The surface at issue was a stretch of strands and adjoining loops on a MucBP domain-containing protein from Bacilli, mixing hydrophobic side chains with small polar and charged ones. The binder was an antibody Fv.

Target sequence: PVTVKYQDSEGNQLAEPTVLSGKVGLPYASEAKEIPGWYVVETPDNASGIFSEEAQEVVYVYERSDAAPVTVKYQDSEG

Starting design: VH: QVQLVQSGAEVKKPGASVKVSCKASGYTSTSLLDNWVRQAPGQGLEWMGWIVPEFGFQDYAQKVQGRVTMTADTSTSTAYMDLRSLRSDDTAVYYCARNGVDYSYGEFDVWGQGTTVTVSS VL: DIVMTQTPLSLSVTPGQPASISCKSSQSLVDSDGYNFLYWYLQKPGQPPQLLIYESSNEFSGVPDRFSGSGSGTDFTLKISRVEAEDVGIYYCMQGLDTELTFGQGTKVEIK

Modelled complex:
């Protein structure tokens, strides 16, 4: 199987892993999850590929989005 | 919002080649797994092959092995199917189909509109 | 190659009545983890195929509840509990166990 993991730079889990199943030699593809407050900084080289006999891991690495205070500008006119 | 848009219809003579393109739009990921399926007039669906563009892995159906090449350009999100030494029984509608990302193989969730290839003398 | 055999090849159904399509494979489609590599597709007139059922019995996103799949191993069934006019088209089963994917012959469903 292929286990797709979503982690921060320290290895902390940010979302539940996705497990892909397939016979050896079949293709797989994955993508990063959208995780509120985080953005992808590292897409793994094996984001897509072929199932192998050994278990495989696909790891997306995230960093916190800039959490600067939200300055909401309620502009009724399009200025 | 994901769409696969294929190149237009082709009319060819036996012995010629055809190259069909399949451009993906609406994707945020570069991880692609594309399949090609054809359908002769009045007939069922026939799988032709798949390609994993990022690594250049591909596999072709035995019936077309040796006559087909599948390629992709990840910078333009476009897959290609080149079928050579055309015969009249290659007359068909050719579809590209995308295996859903994070899905197991066989879950083709997006299909192109089809490209009609007619091979006649 | 895994041969996929559908029956019937054609159905003519009164609107609102059920329909049932059988698909048999020449070898088991279950892997060691219990996953059934069996899929159902619908091709409506003038359209490309669309995925209905994956893993034998799971409805794909957006598919109406009147569609259901069942079966395991070599014998699979697609049921439409109440056929509507929009369900007209050709239904295909497909196996995804081998690298060389194969489809059944198709079952044409028409409204009579």
């Amino acid at each position: 199987p292929v286990t797709v993991k979503y982690q921060d730079s320290e290895g902390n889990q940010l979302a539940e892993p996705t497990v892909l199943s397939g016979k050896v030699g079949l293709p797989y593809a994955s993508e990063a999850k959208e995780i509120p407050g985080w953005y992808v900084v590292e897409t793994p080289d094996n984001a897509s590929g072929i199932f192998s006999e050994e278990a495989q891991e696909v790891v997306y690495v995230y960093e916190r989005s800039d959490a600067a205070p939200v300055t909401v500008k309620y502009q009724d006119s399009e200025g | 919002q994901v769409q696969l848009v294929q190149s237009g219809a082709e009319v060819k003579k036996p012995g010629a080649s055809v190259k069909v393109s399949c451009k993906a739009s609406g994707y945020t990921s570069t991880s692609l797994l594309d399949n090609w399926v054809r359908q002769a007039p009045g007939q069922g669906l026939e799988w032709m092959g798949w390609i994993v563009p990022e690594f250049g892995f591909q596999d072709y159906a035995q019936k077309v092995q040796g006559r087909v090449t599948m390629t992709a350009d990840t910078s333009t999100s476009t897959a290609y199917m080149d079928l050579r030494s055309l015969r009249s029984d290659d007359t068909a509608v050719y579809y590209c189909a995308r295996n859903g990302v994070d899905y197991s193989y066989g879950e083709f969730d997006v299909w192109g509109q089809g490209t009609t290839v007619t091979v006649s003398s | 190659d895994i041969v996929m055999t559908q029956t019937p090849l054609s159905l003519s159904v009164t609107p609102g009545q059920p329909a049932s399509i059988s698909c048999k494979s020449s070898q088991s489609l279950v892997d060691s983890d219990g996953y059934n590599f069996l899929y159902w597709y619908l091709q409506k007139p003038g359209q490309p195929p669309q995925l209905l059922i994956y893993e034998s019995s799971n409805e794909f996103s957006g598919v109406p509840d009147r569609f259901s799949g069942s079966g395991s191993g070599t014998d699979f069934t697609l049921k439409i509990s109440r056929v509507e006019a929009e369900d007209v088209g050709i239904y295909y089963c497909m196996q995804g166990l081998d690298t060389e994917l194969t489809f059944g012959q198709g079952t044409k469903v028409e409204i009579k």

All structures and binding effects were computed, not measured. Numbering runs sequentially along each chain rather than by an antibody scheme. Binder residues are labelled VH or VL; numbered residues without a label are the target's.

## Mutant 1: VH 33 and 105

VH leucine 33 to lysine was paired with VH tyrosine 105 to phenylalanine. The starting design had no reliable placement on the target, so its contacts were unknown. The pair worsened predicted binding and was dropped. The mutant could not be placed reliably either, leaving the loss unexplained.

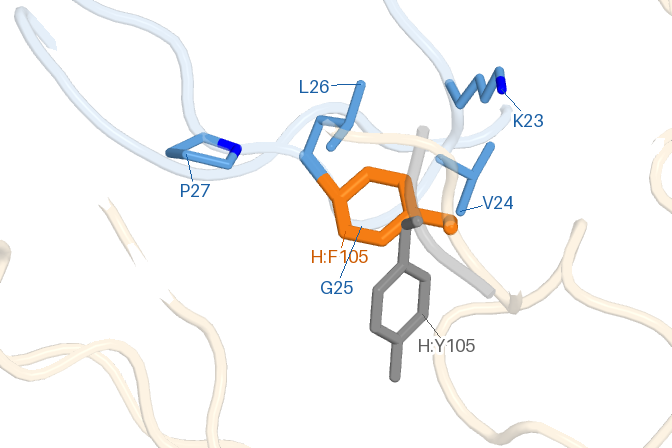
VH tyrosine 105 (gray) to phenylalanine (orange) near the target's Leu26 and Pro27 (blue), with the old binder laid onto the new pose. Dashes in these pictures mark polar contacts in a single prediction; the text counts only contacts that most of the models share.

## Mutant 2: VH 30, 52, 57 and 105

Four VH replacements went into the starting design: threonine 30 to serine, valine 52 to leucine, phenylalanine 57 to leucine and tyrosine 105 to proline. Predicted binding stayed about where it was, and none was kept. Contacts could now be read, however: VH Leu52 met Pro27, Ser48 and Gly49, VH Leu57 met Ile50, and VH Pro105 met Leu26 and Phe51. VH Ser30 had no consistent partner.

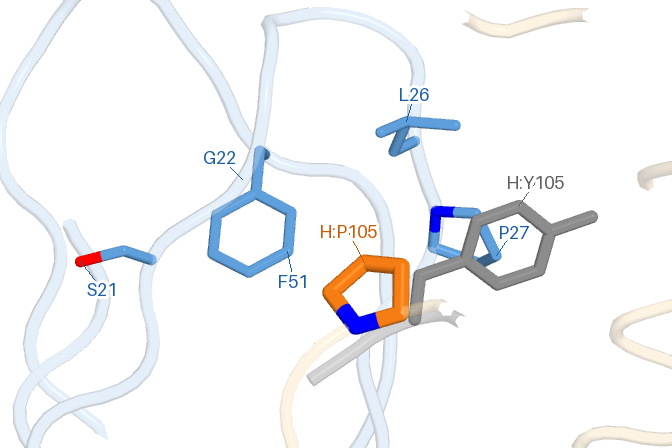
VH tyrosine 105 to proline, with Leu26, Pro27 and Phe51.

## Mutant 3: VH 52 and 101

VH valine 52 to leucine came with VH valine 101 to proline, again in the starting design. The modeled complex suggested tighter binding, and this became the working design. VH Leu52 lay against Pro27 and Gly49, and VH Pro101 against Ser30 and Glu31. Proline may have stiffened CDR-H3 while leucine extended the hydrophobic contact, but neither was tested alone.

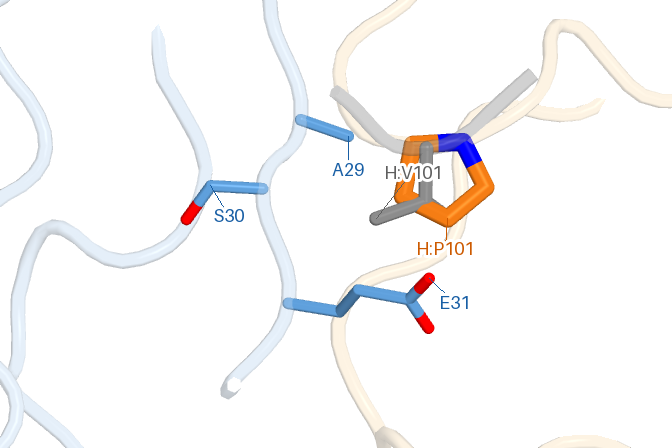
VH valine 101 to proline, with Ala29, Ser30 and Glu31.

## Mutant 4: VL 96

VL glycine 96 to phenylalanine altered a CDR-L3 residue that only grazed Leu26. In a word, the prediction was worse, so glycine stayed. The binder lost its defined placement, perhaps because the ring lacked room or the loop needed glycine's backbone freedom.

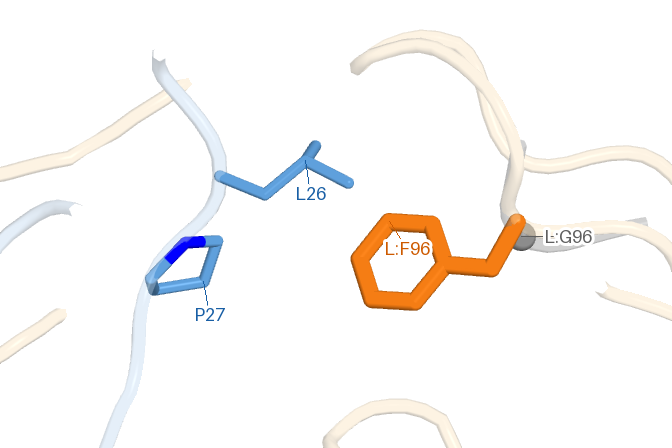
VL glycine 96 to phenylalanine, with Leu26 and Pro27.

## Mutant 5: VH 33

VH leucine 33 to phenylalanine enlarged a CDR-H1 side chain resting on Pro27. Following this replacement, the binder was predicted to bind more weakly, and leucine was retained. The ring reached Pro27, Tyr28 and Ala29, but VH Leu52 lost its contact with Pro27. The added bulk may have disturbed the neighboring packing.

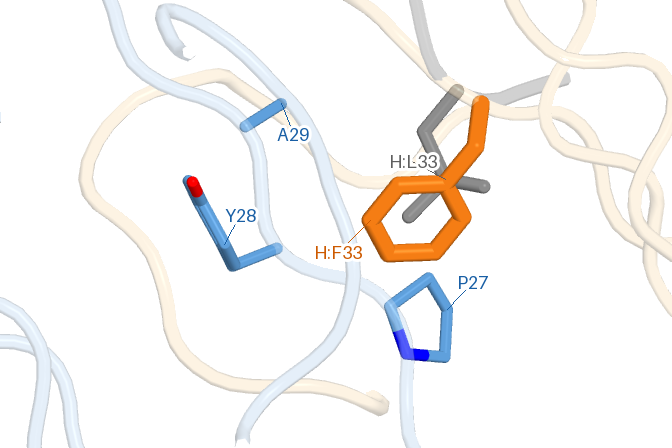
VH leucine 33 to phenylalanine, with Pro27, Tyr28 and Ala29.

## Mutant 6: VH 102

VH aspartate 102 to glutamate lengthened a CDR-H3 residue that touched Thr18, shared a backbone hydrogen bond with Ala29 and sat near the similarly charged Glu31. The replacement worsened predicted binding and was set aside. Glutamate kept the Thr18 contact but lost the Ala29 bond. That loss probably outweighed two gains: VH Leu33 reached Tyr28, and VH Ser104 hydrogen-bonded to the Ser21 backbone.

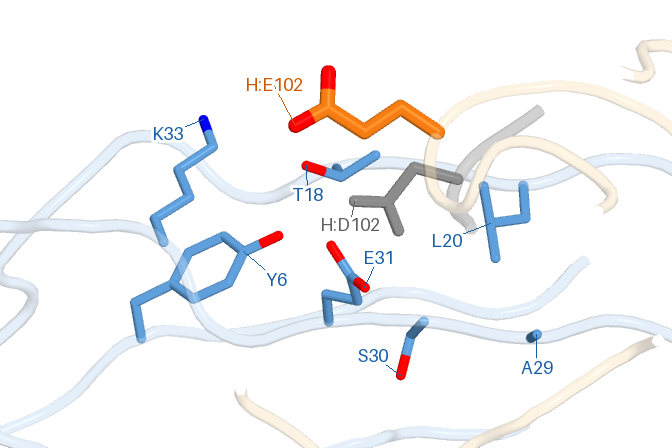
VH aspartate 102 to glutamate, with Thr18, Ala29 and Glu31.

## Mutant 7: VH 101

VH proline 101 to lysine changed the residue lying against Ser30 and Glu31. Here predicted binding got far worse, and proline stayed. No dependable complex emerged. Although lysine might have paired with Glu31, the result suggested that proline's compact, constrained shape mattered more.

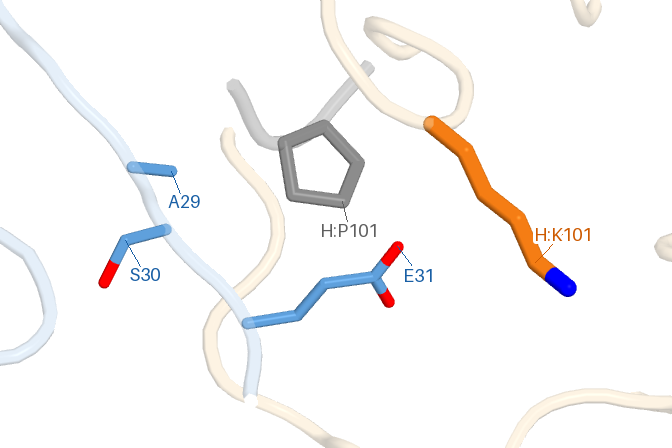
VH proline 101 to lysine, laid onto the earlier design's pose, with Ser30 and Glu31.

## Mutant 8: VH 102

VH aspartate 102 to glycine removed the side chain that touched Thr18 and approached Glu31. The modeled complex suggested essentially unchanged binding, and the working design stood. Glycine preserved the Ala29 backbone bond, and VH Pro101 gained contact with Ala29. Relief from charge repulsion may have balanced the lost Thr18 packing.

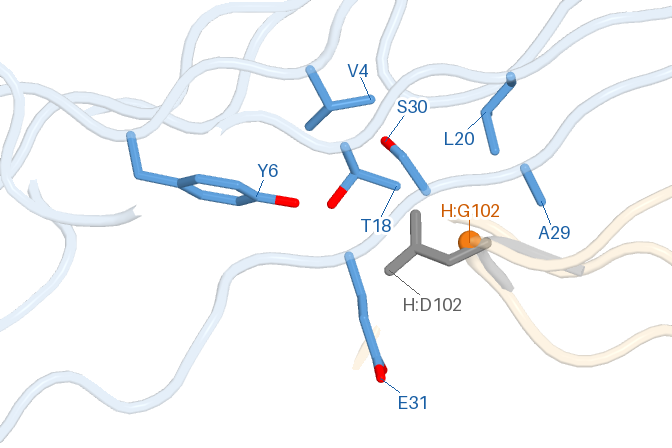
VH aspartate 102 to glycine, with Thr18, Ala29 and Glu31.

## Mutant 9: VH 101 and 102

VH proline 101 to isoleucine and VH aspartate 102 to histidine changed the pair covering Thr18 and Ala29 through Glu31. The computed verdict was worse, and neither was kept. Isoleucine still met Ser30 and Glu31, but histidine lay against Lys33, giving up Thr18 and the Ala29 bond. VH Trp50 also lost Ile50. These losses apparently outweighed new contacts from VH Tyr27 to Glu31 and from VH Leu33 to Tyr28 and Ala29.

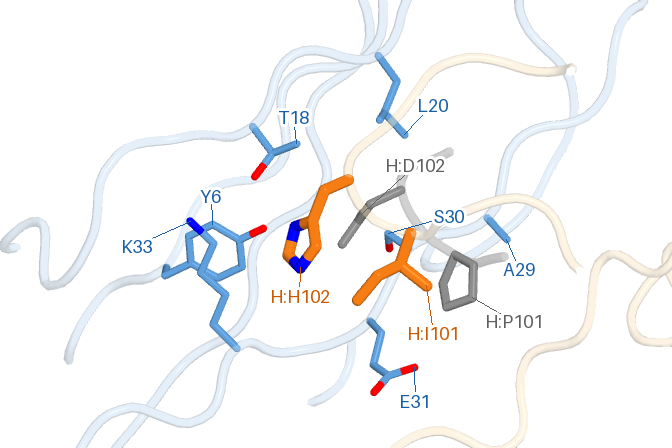
VH proline 101 to isoleucine and VH aspartate 102 to histidine, with Ser30, Glu31 and Lys33.

## Mutant 10: VH 101 and 102

VH proline 101 to asparagine and VH aspartate 102 to tyrosine revisited the same contacts. Afterward the binder was expected to bind far more weakly, and both were discarded. Its position on the target became uncertain. A looser loop, an oversized ring or both could have been responsible.

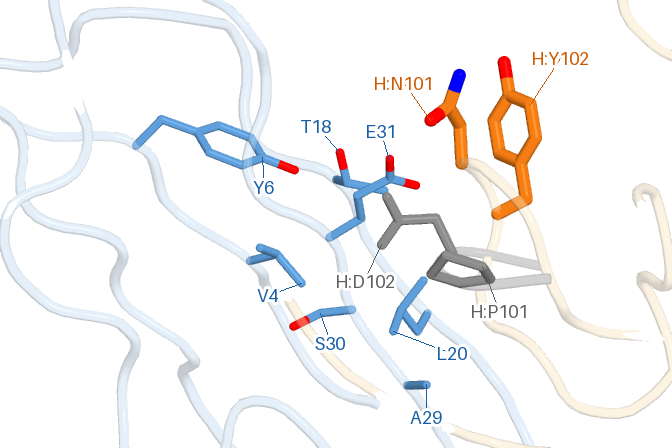
VH proline 101 to asparagine and VH aspartate 102 to tyrosine, with Thr18, Ala29, Ser30 and Glu31.

## Mutant 11: VH 105

VH tyrosine 105 to leucine exchanged the CDR-H3 ring covering Leu26 and Pro27 for a branched side chain. It greatly worsened predicted binding, so tyrosine remained. The mutant had no trustworthy pose, suggesting that hydrophobicity alone could not substitute for tyrosine's broad ring in this design.

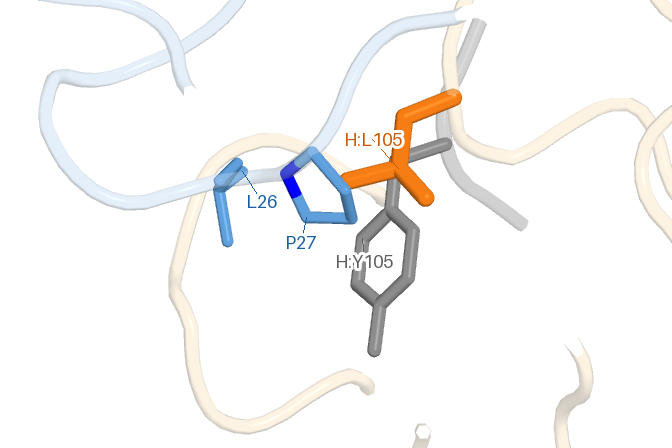
VH tyrosine 105 to leucine, with Leu26 and Pro27.

## Mutant 12: VH 33 and 102, VL 37 and 96

This mutant combined VH leucine 33 to asparagine, VH aspartate 102 to methionine, VL phenylalanine 37 to valine and VL glycine 96 to asparagine. The old VH residues engaged Pro27, Thr18 and Ala29, while the VL pair brushed Lys23 and Leu26. Predicted binding got far worse, and all four were dropped. With no reliable complex, no single replacement could be blamed.

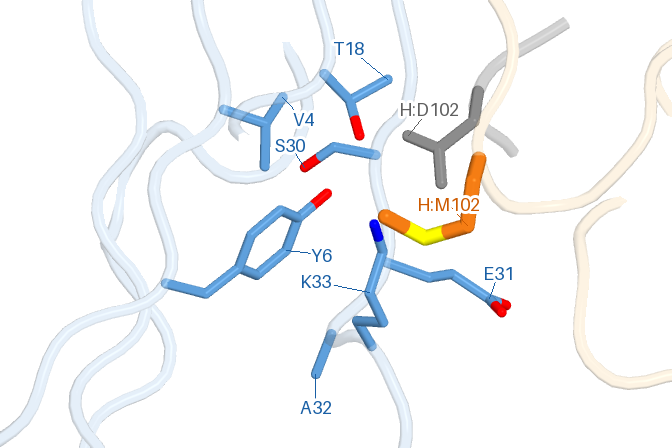
VH aspartate 102 to methionine, with Thr18, Ser30 and Glu31.

## Mutant 13: VH 102

VH aspartate 102 to asparagine put a similarly sized amide where the acid had touched Thr18 and bonded to Ala29, close to Glu31. The modeled complex pointed to tighter binding, and this became the working design. Asparagine kept the Ala29 bond, touched Ser30 instead of Thr18 and added a hydrogen bond to the Glu31 backbone. It likely helped by trading a repulsive charge for a group that can donate hydrogen bonds.

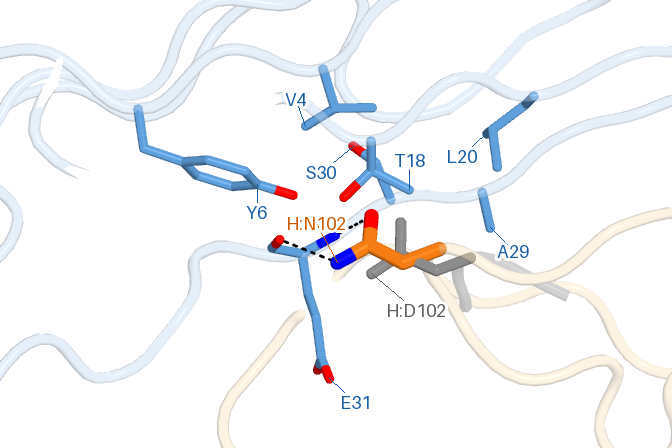
VH aspartate 102 to asparagine, with Ala29, Ser30 and Glu31.

## Mutant 14: VH 33

VH leucine 33 to asparagine made the side chain on Pro27 polar. In short, predicted binding was worse, and leucine stayed. Asparagine still touched Pro27, so the contacts did not explain the decline, though an amide may have suited that nonpolar ring less well in this design.

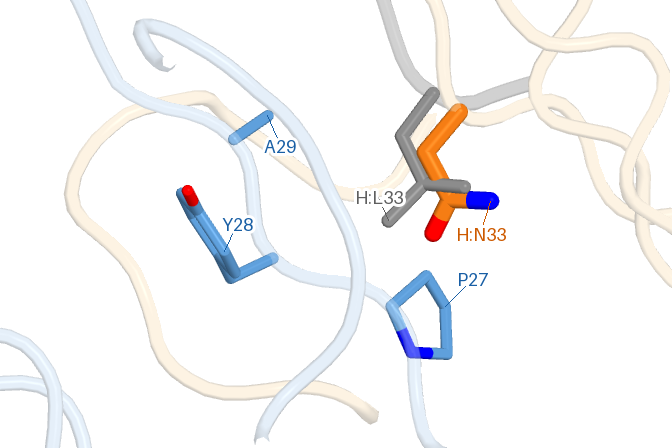
VH leucine 33 to asparagine, with Pro27, Tyr28 and Ala29.

## Mutant 15: VH 28, 31 and 102, VL 97

The replacements were VH threonine 28 to histidine, VH serine 31 to tyrosine, VH asparagine 102 to threonine and VL leucine 97 to aspartate. VH Thr28 had grazed Glu31, VH Ser31 had touched Ala47 and bonded to the Ser30 backbone, VH Asn102 had engaged Ala29 through Glu31, and VL Leu97 had rested on Lys23. Following these changes, predicted binding was far weaker, and none was kept.

VL Asp97 formed a salt bridge with Lys23, but VL Asp98 lost its own. VH Thr102 bonded to Glu31 but not Ala29, VH Tyr31 lacked the Ser30 bond, and VH Pro101 came off Ser30. New hydrogen bonds from VH Pro101 to Glu31 and VH Ser104 to Ser21 apparently could not compensate.

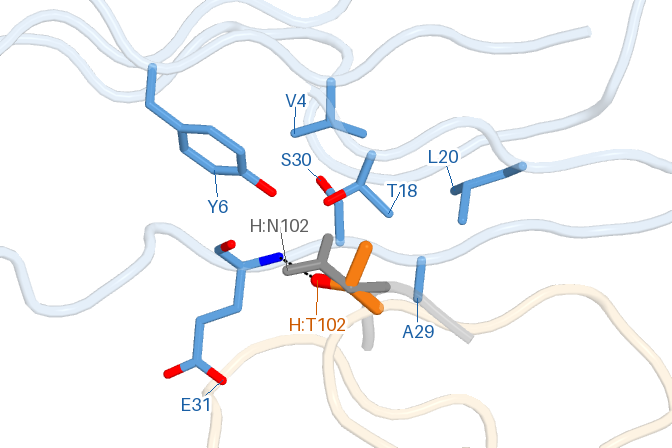
VH asparagine 102 to threonine, with Thr18, Ala29 and Glu31.

## Mutant 16: VH 32

VH leucine 32 to glutamine changed a CDR-H1 residue with no persistent target contact. It left predicted binding about the same and was not adopted. Glutamine only brushed Ala29, probably too lightly to matter.

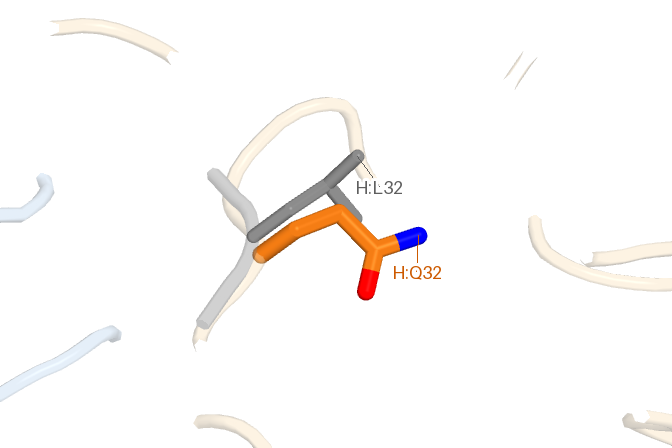
VH leucine 32 to glutamine, with no target residue close enough to be drawn.

## Mutant 17: VH 55 and 58, VL 35 and 97

This mutant joined VH phenylalanine 55 to asparagine, VH glutamine 58 to threonine, VL tyrosine 35 to isoleucine and VL leucine 97 to tyrosine. VH Phe55 had covered Ser48 and Gly49, VL Tyr35 had met Ser21, VL Leu97 had met Lys23, and VH Gln58 had no regular partner. Predicted binding got better, and all four entered the working design.

Neither new VH residue held a lasting contact, while VL Ile35 only skimmed Ser21 and VL Tyr97 skimmed Lys23 and Leu26. Elsewhere, VH Leu52 gained Ile50 and VH Asn102 gained Thr18. The benefit may have come indirectly from better seating, and could not be assigned to one replacement.

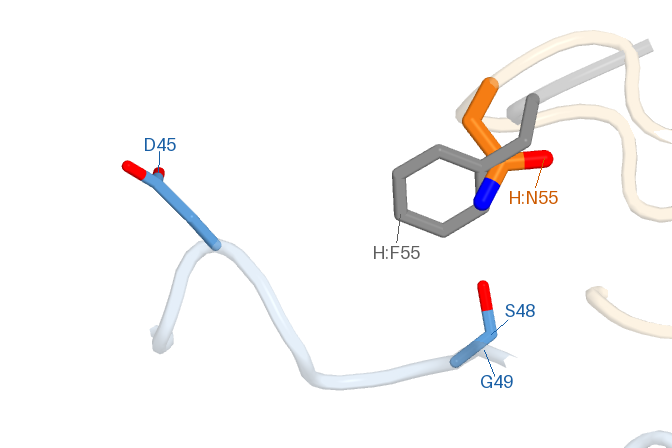
VH phenylalanine 55 to asparagine, with Asp45, Ser48 and Gly49.

## Mutant 18: VH 33 and VL 30

VH leucine 33 to asparagine, on Pro27, was paired with VL valine 30 to leucine, which had no stable target contact. The modeled complex suggested little change in binding, and the working design stood. Asparagine kept Pro27, and VL Leu30 remained unengaged. VH Leu52 lost Ile50, but VH Leu32 gained Ala29, and VL Asp33 and VL Phe37 gained Ser21. Those gains may have offset the cost asparagine showed earlier.

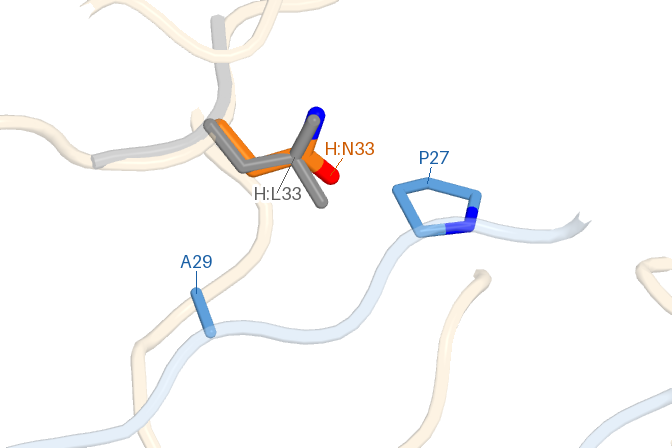
VH leucine 33 to asparagine, with Pro27 and Ala29.

## The resulting design and the target's preferences

Mutant 17 was the best overall, with far better predicted binding than the start and a moderately confident modeled interface. Its replacements were VH Leu52, VH Asn55, VH Thr58, VH Pro101, VH Asn102, VL Ile35 and VL Tyr97.

Final design: VH: QVQLVQSGAEVKKPGASVKVSCKASGYTSTSLLDNWVRQAPGQGLEWMGWILPENGFTDYAQKVQGRVTMTADTSTSTAYMDLRSLRSDDTAVYYCARNGPNYSYGEFDVWGQGTTVTVSS VL: DIVMTQTPLSLSVTPGQPASISCKSSQSLVDSDGINFLYWYLQKPGQPPQLLIYESSNEFSGVPDRFSGSGSGTDFTLKISRVEAEDVGIYYCMQGYDTELTFGQGTKVEIK

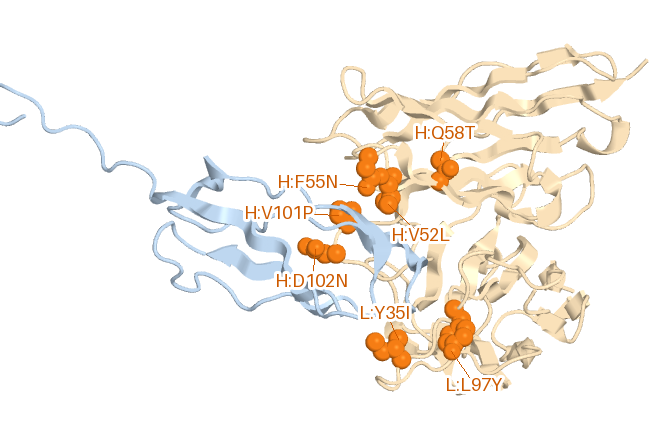
The whole final complex, with the target pale blue, the binder pale orange and side chains that differ from the start as orange spheres.

The predictions favored a hydrophobic cover over Leu26, Pro27, Gly49 and Ile50, supplied by VH Leu33, VH Trp50, VH Leu52, VH Phe57 and VH Tyr105. Beside it, they favored a compact CDR-H3 against Ala29 through Glu31: proline at VH 101, and at VH 102 a small neutral residue that preserved the Ala29 backbone bond, with asparagine the best tried. VL Asp98 supplied an acid for Lys23, although it was never replaced to test its contribution.

They disfavored lysine at VH 101, glutamate at VH 102, leucine at VH 105, and phenylalanine at VH 33 or VL 96. Other large residues at VH 102 appeared only in combinations, all predicted to bind more weakly, and asparagine at VH 33 was at best tolerated. Extra contacts were generally a poor trade when they cost the Ala29 bond or the packing around Pro27.